Designing a minibinder for a PemK/MazF family toxin

A tryptophan wedged in sequence between two prolines marks the binding site on this target, a type II toxin-antitoxin system PemK/MazF family toxin from Alphaproteobacteria. The site runs from that loop across a helix to the protein's tail. All structures and outcomes here come from computation, and none from measurement.

The target sequence: MVAAQDQFPDAGDLYWLDFGEASGHEQSGRRPALVVSPRSYNSSSSFVVVCPVTRQSKPWPYKVPLVASSEISGFVLVDQVRSVDRRLRLRRFGGRASDDSLSEVRSVLASILGIPVAP

The starting binder, 90 residues long: DEDEKEYKQTKKAREILEKQLEENIKRVEKGEPPTAPPEPETDNPNVKFIIEVLKNYKGNFENLKTLYKLFLRFLDEKIKELEEKRKKKQ

Computed backbone of the complex, before any changes:
Amino acid sequence: MVAAQDQFPDAGDLYWLDFGEASGHEQSGRRPALVVSPRSYNSSSSFVVVCPVTRQSKPWPYKVPLVASSEISGFVLVDQVRSVDRRLRLRRFGGRASDDSLSEVRSVLASILGIPVAP
Amino acid sequence: DEDEKEYKQTKKAREILEKQLEENIKRVEKGEPPTAPPEPETDNPNVKFIIEVLKNYKGNFENLKTLYKLFLRFLDEKIKELEEKRKKKQ
């Protein structure tokens, strides 16, 4: 029997993460983040790739508004993408981003990383 | 003043990007490569950053279009912010 809690994070999932101590200009403490790596990677790795979410509305070129079916709201900081230890950092599931929000974040990531996207 | 200068520079940048995106969509539809946005005369760091990114971008047009739309949204949000500052000073 497999309990629901045994499922691994998937792209589009929102989690409350523990970022630990502040590191320069990065977000610190417990903050929401959007999972951008797919379950196929997340299930076979100690790591998960995430983008932090902020409630700060100050304009920034790489911010994407978050639309989600959850209490988590704000903006995805796409240029602050990072790999985090899944077991150490992911604390609590926080819902899912809309497909449109995830798609835009992934498109911006591809542009940042120079990964060509087909029409 | 600095806020007024930034406002004018930001609005000009928005105009430049909007027109260049429209032109590039038409060019690519005709099988022509996209061209760089005109460089405004500005010392605004956000505008300089955005123009430099778009000018030097080497990815395909879908990736470039994503950056144009993203930066246009940023410029719109910045214009709103600066308009609110102008109201409060009056």
């Amino acid at each position: 029997m497999v309990a629901a809690q045994d499922q691994f994070p998937d792209a589009g999932d929102l989690y409350w993460l523990d970022f630990g101590e502040a590191s320069g200009h990065e977000q610190s403490g417990r903050r929401p983040a959007l999972v951008v790596s797919p379950r196929s990677y997340n299930s076979s790795s100690s790591f998960v790739v995430v983008c932090p979410v902020t409630r700060q509305s100050k304009p920034w070129p790489y911010k994407v508004p978050l639309v989600a079916s959850s209490e988590i709201s704000g903006f995805v900081l796409v240029d602050q993408v990072r790999s985090v230890d899944r077991r150490l950092r992911l604390r609590r599931f926080g819902g899912r981003a809309s497909d449109d929000s995830l798609s835009e974040v992934r498109s911006v990531l591809a542009s940042i990383l120079g990964i060509p996207v087909a029409p | 003043d600095e806020d007024e200068k930034e406002y004018k520079q930001t609005k000009k940048a928005r105009e430049i990007l909007e027109k260049q995106l429209e032109e590039n969509i038409k060019r690519v539809e005709k099988g022509e490569p996209p061209t760089a946005p005109p460089e405004p005369e500005t010392d605004n760091p956000n505008v300089k950053f955005i123009i430099e990114v778009l000018k030097n971008y080497k990815g395909n047009f879908e990736n470039l279009k994503t950056l144009y739309k993203l930066f246009l949204r940023f410029l719109d949000e910045k214009i709103k912010e600066l308009e609110e500052k102008r109201k409060k000073k009056q």

The binder meets the target mainly with its third helix, which stretches from the target's Pro119 to its Pro59. Each design edits the best design so far and is compared with it.

1. Changing the binder's arginine 73 to tyrosine is predicted to be strongly deleterious. Arg73, on the third helix, lies against the target's Pro65 and forms a salt bridge with its Glu104. The variant has no reliable pose, plausibly because a rigid, uncharged ring cannot replace that flexible, positive side chain.

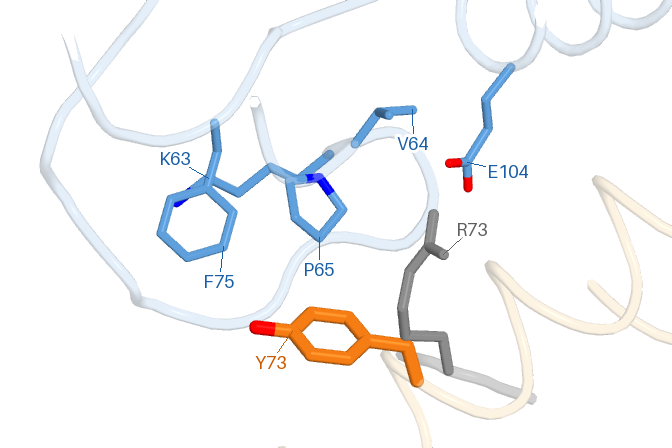
Arginine 73 to tyrosine, with the old side chain gray, the new one orange, and the target's Lys63, Val64, Pro65, Phe75 and Glu104 blue. These views use one predicted model apiece and draw its polar contacts as dashes; the text goes by what most predictions agree on, which may be fewer bonds.

2. Phenylalanine 71 to methionine, on the same helix, is predicted to be deleterious. Phe71 rests against the target's Pro61 and Tyr62, while methionine keeps only Pro61. A flat aromatic face probably covers this pair of rings better than a slim chain does.

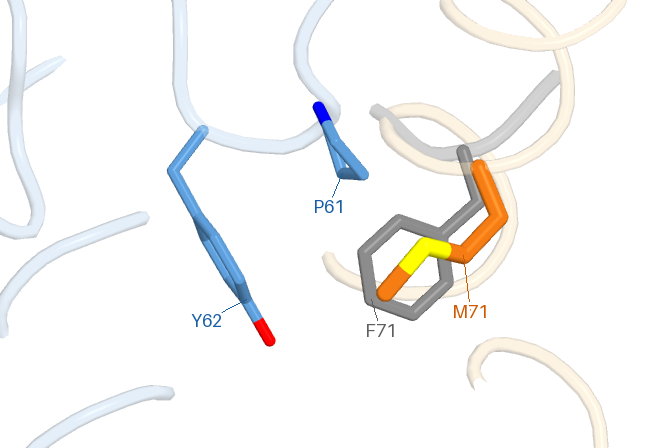
Phenylalanine 71 to methionine, beside the target's Pro61 and Tyr62.

3. The edit of phenylalanine 74 to tyrosine is predicted to be beneficial. Either ring sits against the target's Pro59, Trp60 and Pro61, and the binder's Asn46, on the second helix, now also touches Trp60 and Pro61. Tyrosine preserves the aromatic face that prolines tend to favor, and the binder may settle more fully around the loop. Tyr74 is carried forward.

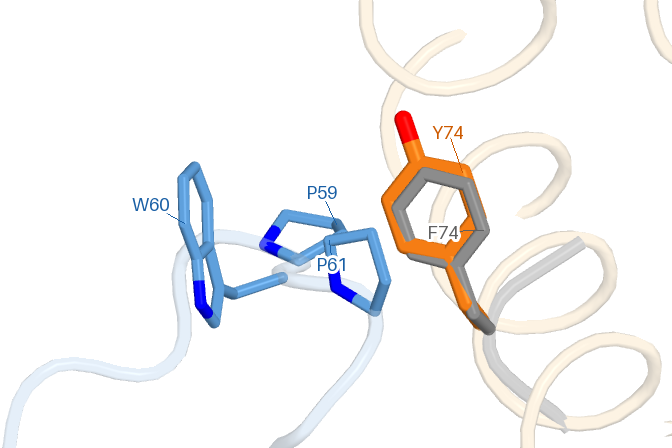
Phenylalanine 74 to tyrosine, with the target's Pro59, Trp60 and Pro61.

4. Further along the third helix, glutamate 77 to glutamine is predicted to be neutral. Both touch the target's Pro59, suggesting that this contact needs no charge. The binder's Asn63 slips off the target's Val117, and its Lys78 off Pro59, without evident cost. Glu77 stays.

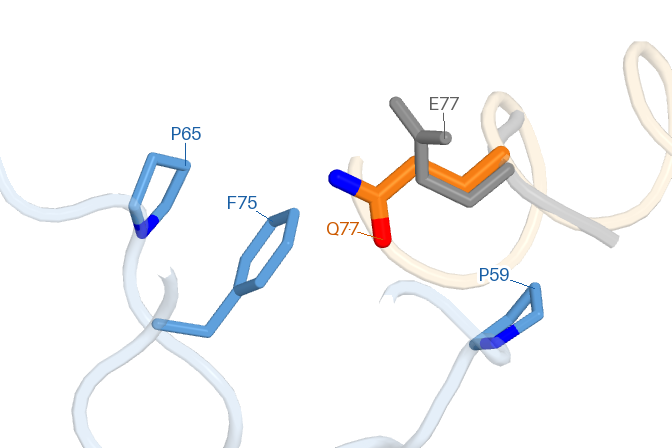
Glutamate 77 to glutamine, near the target's Pro59, Pro65 and Phe75.

5. In the loop before the binder's third helix, asparagine 60 to aspartate is predicted to be deleterious. Aspartate keeps the hydrogen bond to the backbone of the target's Val117 but loses contact with Pro116. The binder's Asn63 also lets go of Val117, though it gains a hydrogen bond to the target's Ser111. A negative charge may sit poorly against this largely nonpolar tail.

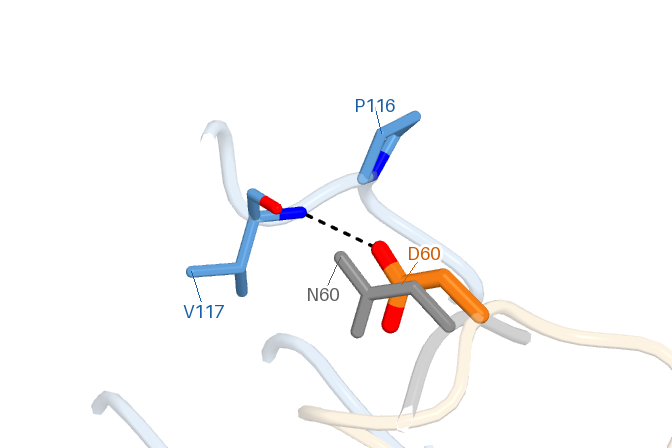
Asparagine 60 to aspartate, alongside the target's Pro116 and Val117.

6. Leucine 67 to methionine, in the third helix, is predicted to be deleterious. Leucine touches the target's Ser111, and the longer methionine reaches Tyr62 as well. The binder's Asn63 gains a hydrogen bond to Ser111, but its Asn46 leaves the target's Trp60 and Pro61. The added reach may come at the expense of the fit around that loop.

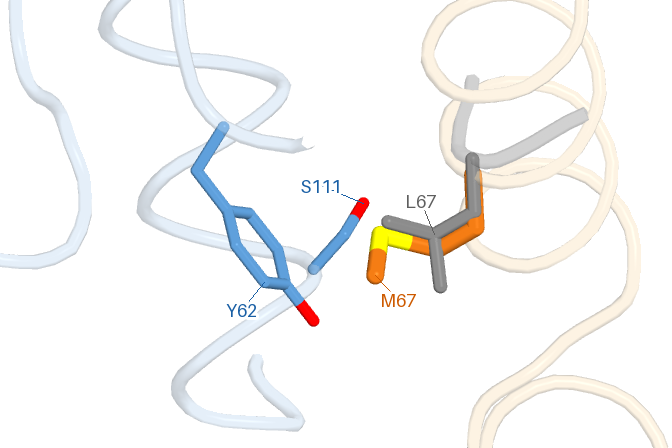
Leucine 67 to methionine, with the target's Tyr62 and Ser111.

7. At the start of the binder's third helix, glutamate 62 to glutamine is predicted to be neutral. Its contact moves from the target's Pro119 to Val117, and the binder's Lys78 loses touch with Pro59. Neither tail residue offers a charged partner, which may explain the indifference. The edit is not kept.

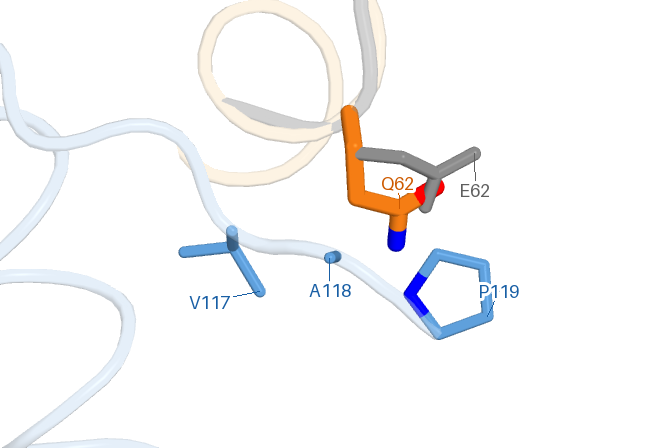
Glutamate 62 to glutamine, by the target's Val117, Ala118 and Pro119.

8. Changing the binder's tyrosine 74 to glutamate is predicted to be strongly deleterious. The ring that covered the target's Pro59, Trp60 and Pro61 is gone, and no dependable binding arrangement emerges. A carboxylate is probably a poor match for this patch of nonpolar rings.

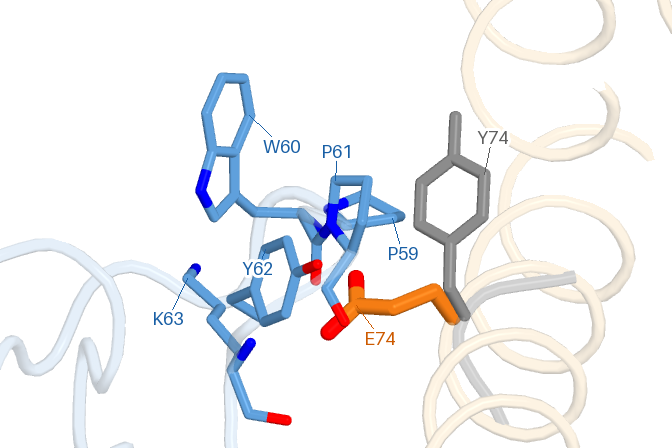
Tyrosine 74 to glutamate, laid onto the earlier design's pose, with the target's loop from Pro59 to Lys63.

9. One helical turn away, lysine 78 to leucine is predicted to be beneficial. Lysine lies against the target's Pro59, whereas leucine only grazes it, and the binder's Asn63 stops resting on the target's Val117. These contacts do not explain the gain, although leucine does favor helices and removes a charge beside a nonpolar loop. Leu78 joins Tyr74 in the best design so far.

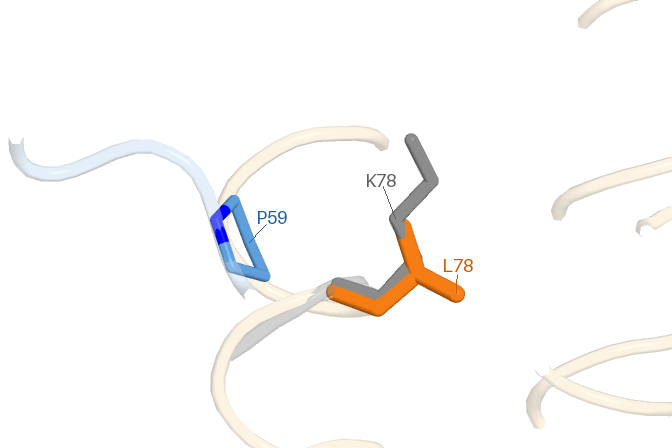
Lysine 78 to leucine, next to the target's Pro59.

10. Together, tyrosine 74 to asparagine and leucine 78 to valine are predicted to be strongly deleterious. Asn74 trades ring packing for hydrogen bonds to the backbone of the target's Trp60, Pro61 and Lys63, while Val78 rests on Pro59. The binder's Phe49 picks up Pro61 and its Asn63 regains Val117, but its Asn46, Leu70 and Glu77 lose Trp60, Pro61 and Pro59, respectively. Losing the aromatic ring is a plausible cause, as in design 8, but valine's share cannot be separated out.

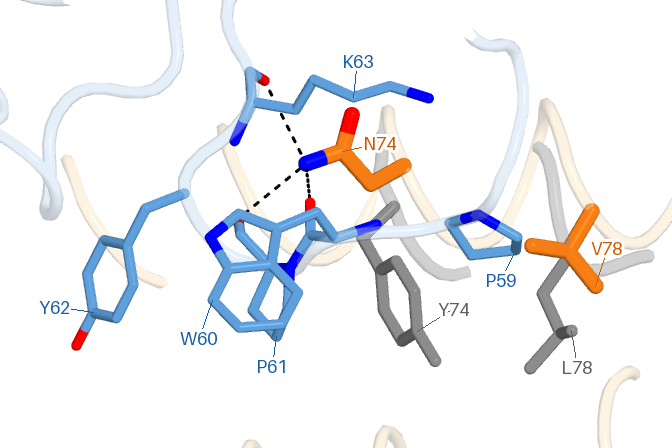
Tyrosine 74 to asparagine and leucine 78 to valine, with the target's loop from Pro59 to Lys63.

11. Pairing leucine 67 to alanine with arginine 73 to tyrosine is predicted to be strongly deleterious. The edits remove the leucine that touched the target's Ser111 and the arginine that met its Pro65 and Glu104, and the binder's placement becomes uncertain. Tyr73 alone had a similar effect in design 1, so this says little about alanine.

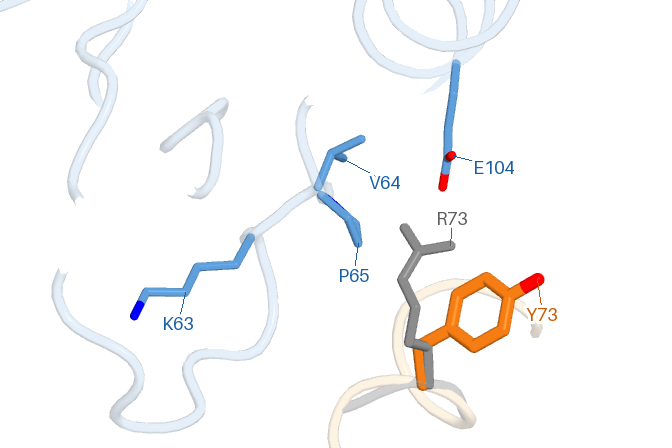
Arginine 73 to tyrosine, laid onto the earlier design's pose, near the target's Lys63, Val64, Pro65 and Glu104.

12. In the middle of the third helix, leucine 70 to arginine is predicted to be strongly deleterious. Leu70 nestles against the target's Pro61, Tyr62 and Val108, linking its loop and helix. With arginine there is no trustworthy pose, probably because a long, charged side chain is costly to bury there.

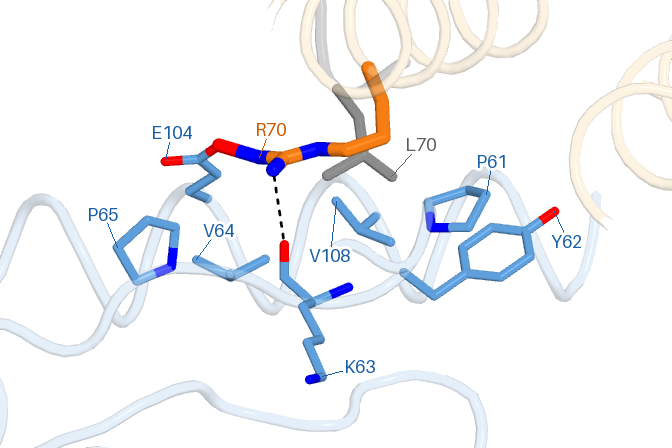
Leucine 70 to arginine, among the target's Pro61 to Pro65, Glu104 and Val108.

13. Leucine 70 to lysine is also predicted to be strongly deleterious. Again the leucine's packing against the target's Pro61, Tyr62 and Val108 gives way to an uncertain pose. Lysine is slimmer than arginine, so their shared positive charge is a likely problem.

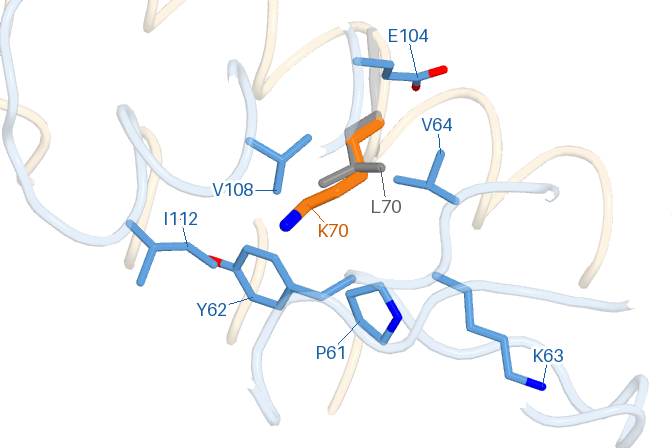
Leucine 70 to lysine, laid onto the earlier design's pose, with the target's Pro61 to Val64, Glu104, Val108 and Ile112.

14. The combination of phenylalanine 49 to lysine and tyrosine 57 to proline is predicted to be beneficial. Phe49, on the second helix, touched the target's Tyr62, and Tyr57, in the following loop, hydrogen-bonded to the backbone of its Ser111. Neither replacement makes a lasting target contact. The binder's Asn63 gains a hydrogen bond to Ser111 and loses those to the backbone of Ala110 and Val117. That new bond also appears in designs 5 and 6, so the contacts leave the gain unexplained, and neither edit can be credited alone. Both are carried forward.

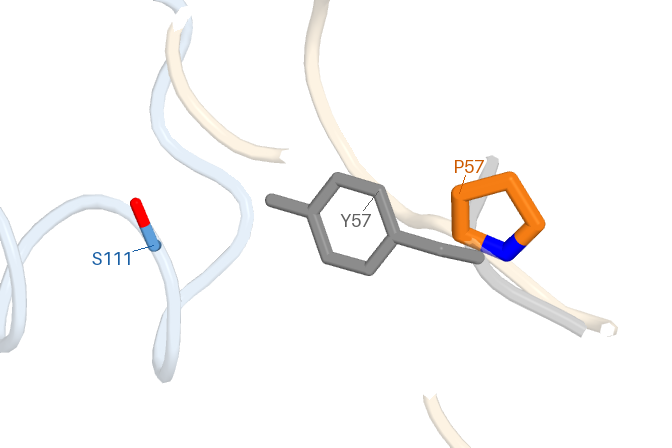
Tyrosine 57 to proline, near the target's Ser111.

15. Leucine 70 to methionine is predicted to be deleterious. Methionine keeps the target's Tyr62 and Val108 but misses Pro61, while the binder's Thr66 gains contact with Ser111. The milder penalty than with arginine or lysine suggests that nonpolar character matters most here, with leucine's branched shape refining the fit.

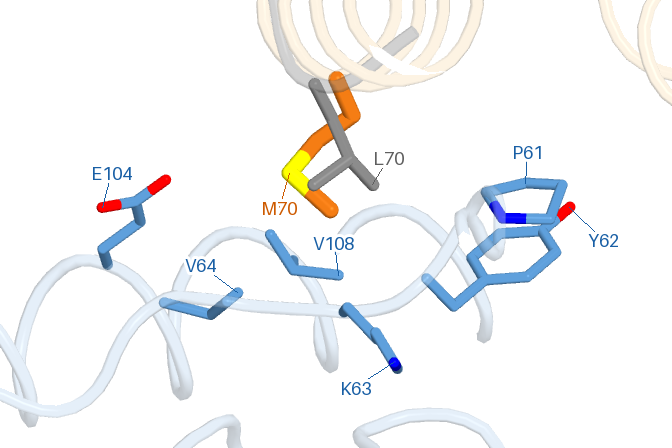
Leucine 70 to methionine, with the target's Pro61 to Val64, Glu104 and Val108.

16. A turn earlier in the helix, threonine 66 to tyrosine is predicted to be strongly deleterious. Threonine fits against the target's Ser107 and Val108. Tyrosine still touches Ser107 and adds a hydrogen bond to it, but loses Val108. The ring may be too bulky where the two helices meet.

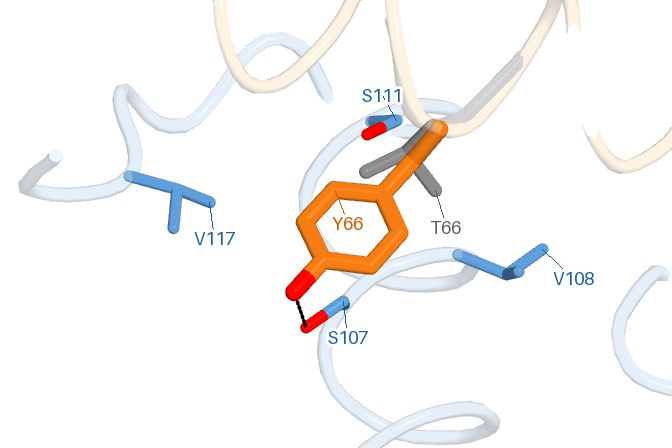
Threonine 66 to tyrosine, facing the target's Ser107, Val108, Ser111 and Val117.

17. Toward the far end of the third helix, glutamate 81 to glutamine is predicted to be neutral. Both residues touch the target's Pro59, so the negative charge appears dispensable. Glu81 stays.

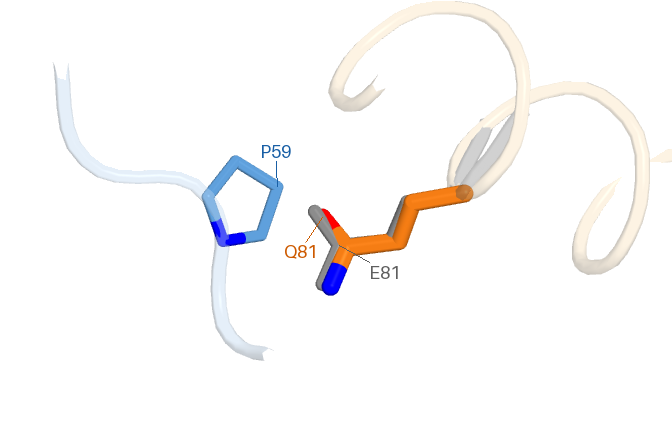
Glutamate 81 to glutamine, beside the target's Pro59.

18. Reversing that charge, with glutamate 81 to arginine, is predicted to be neutral too. Arginine keeps the contact with the target's Pro59, which probably relies on the nonpolar stem these side chains share. The edit is not kept.

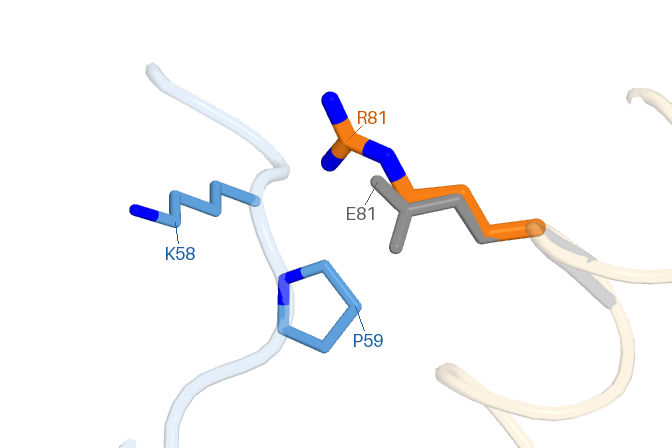
Glutamate 81 to arginine, near the target's Lys58 and Pro59.

The best design overall is design 14, which carries Lys49, Pro57, Tyr74 and Leu78. It is predicted to bind far better than the starting design, with a confidently modelled interface.

Its sequence: DEDEKEYKQTKKAREILEKQLEENIKRVEKGEPPTAPPEPETDNPNVKKIIEVLKNPKGNFENLKTLYKLFLRYLDELIKELEEKRKKKQ

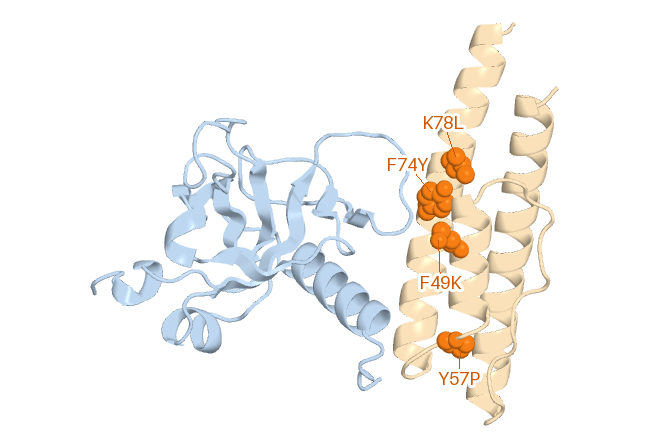
The final complex, with the target pale blue, the binder pale orange, and side chains that differ from the start as orange spheres.

For this target, the predictions favor a helix that presents nonpolar side chains to the proline-rich loop. The binder's position 74 wants an aromatic ring over the target's Pro59, Trp60 and Pro61, preferably tyrosine, with phenylalanine at 71 against Pro61 and Tyr62. Leucine is preferred at 70, reaching the target's Val108, and at 67, over its Ser111. Compact threonine suits 66, and arginine at 73 pairs with the target's Glu104. The binder's Asn60 and Asn63 hold the tail's backbone through hydrogen bonds.

At the binder's edges, the predictions favor leucine over lysine at 78, and Lys49 with Pro57 as a pair, while tolerating glutamine at 62, 77 and 81, or arginine at 81. They argue against positive charge at 70, negative charge at 60 or 74, tyrosine at 66 or 73, and methionine at 67, 70 or 71.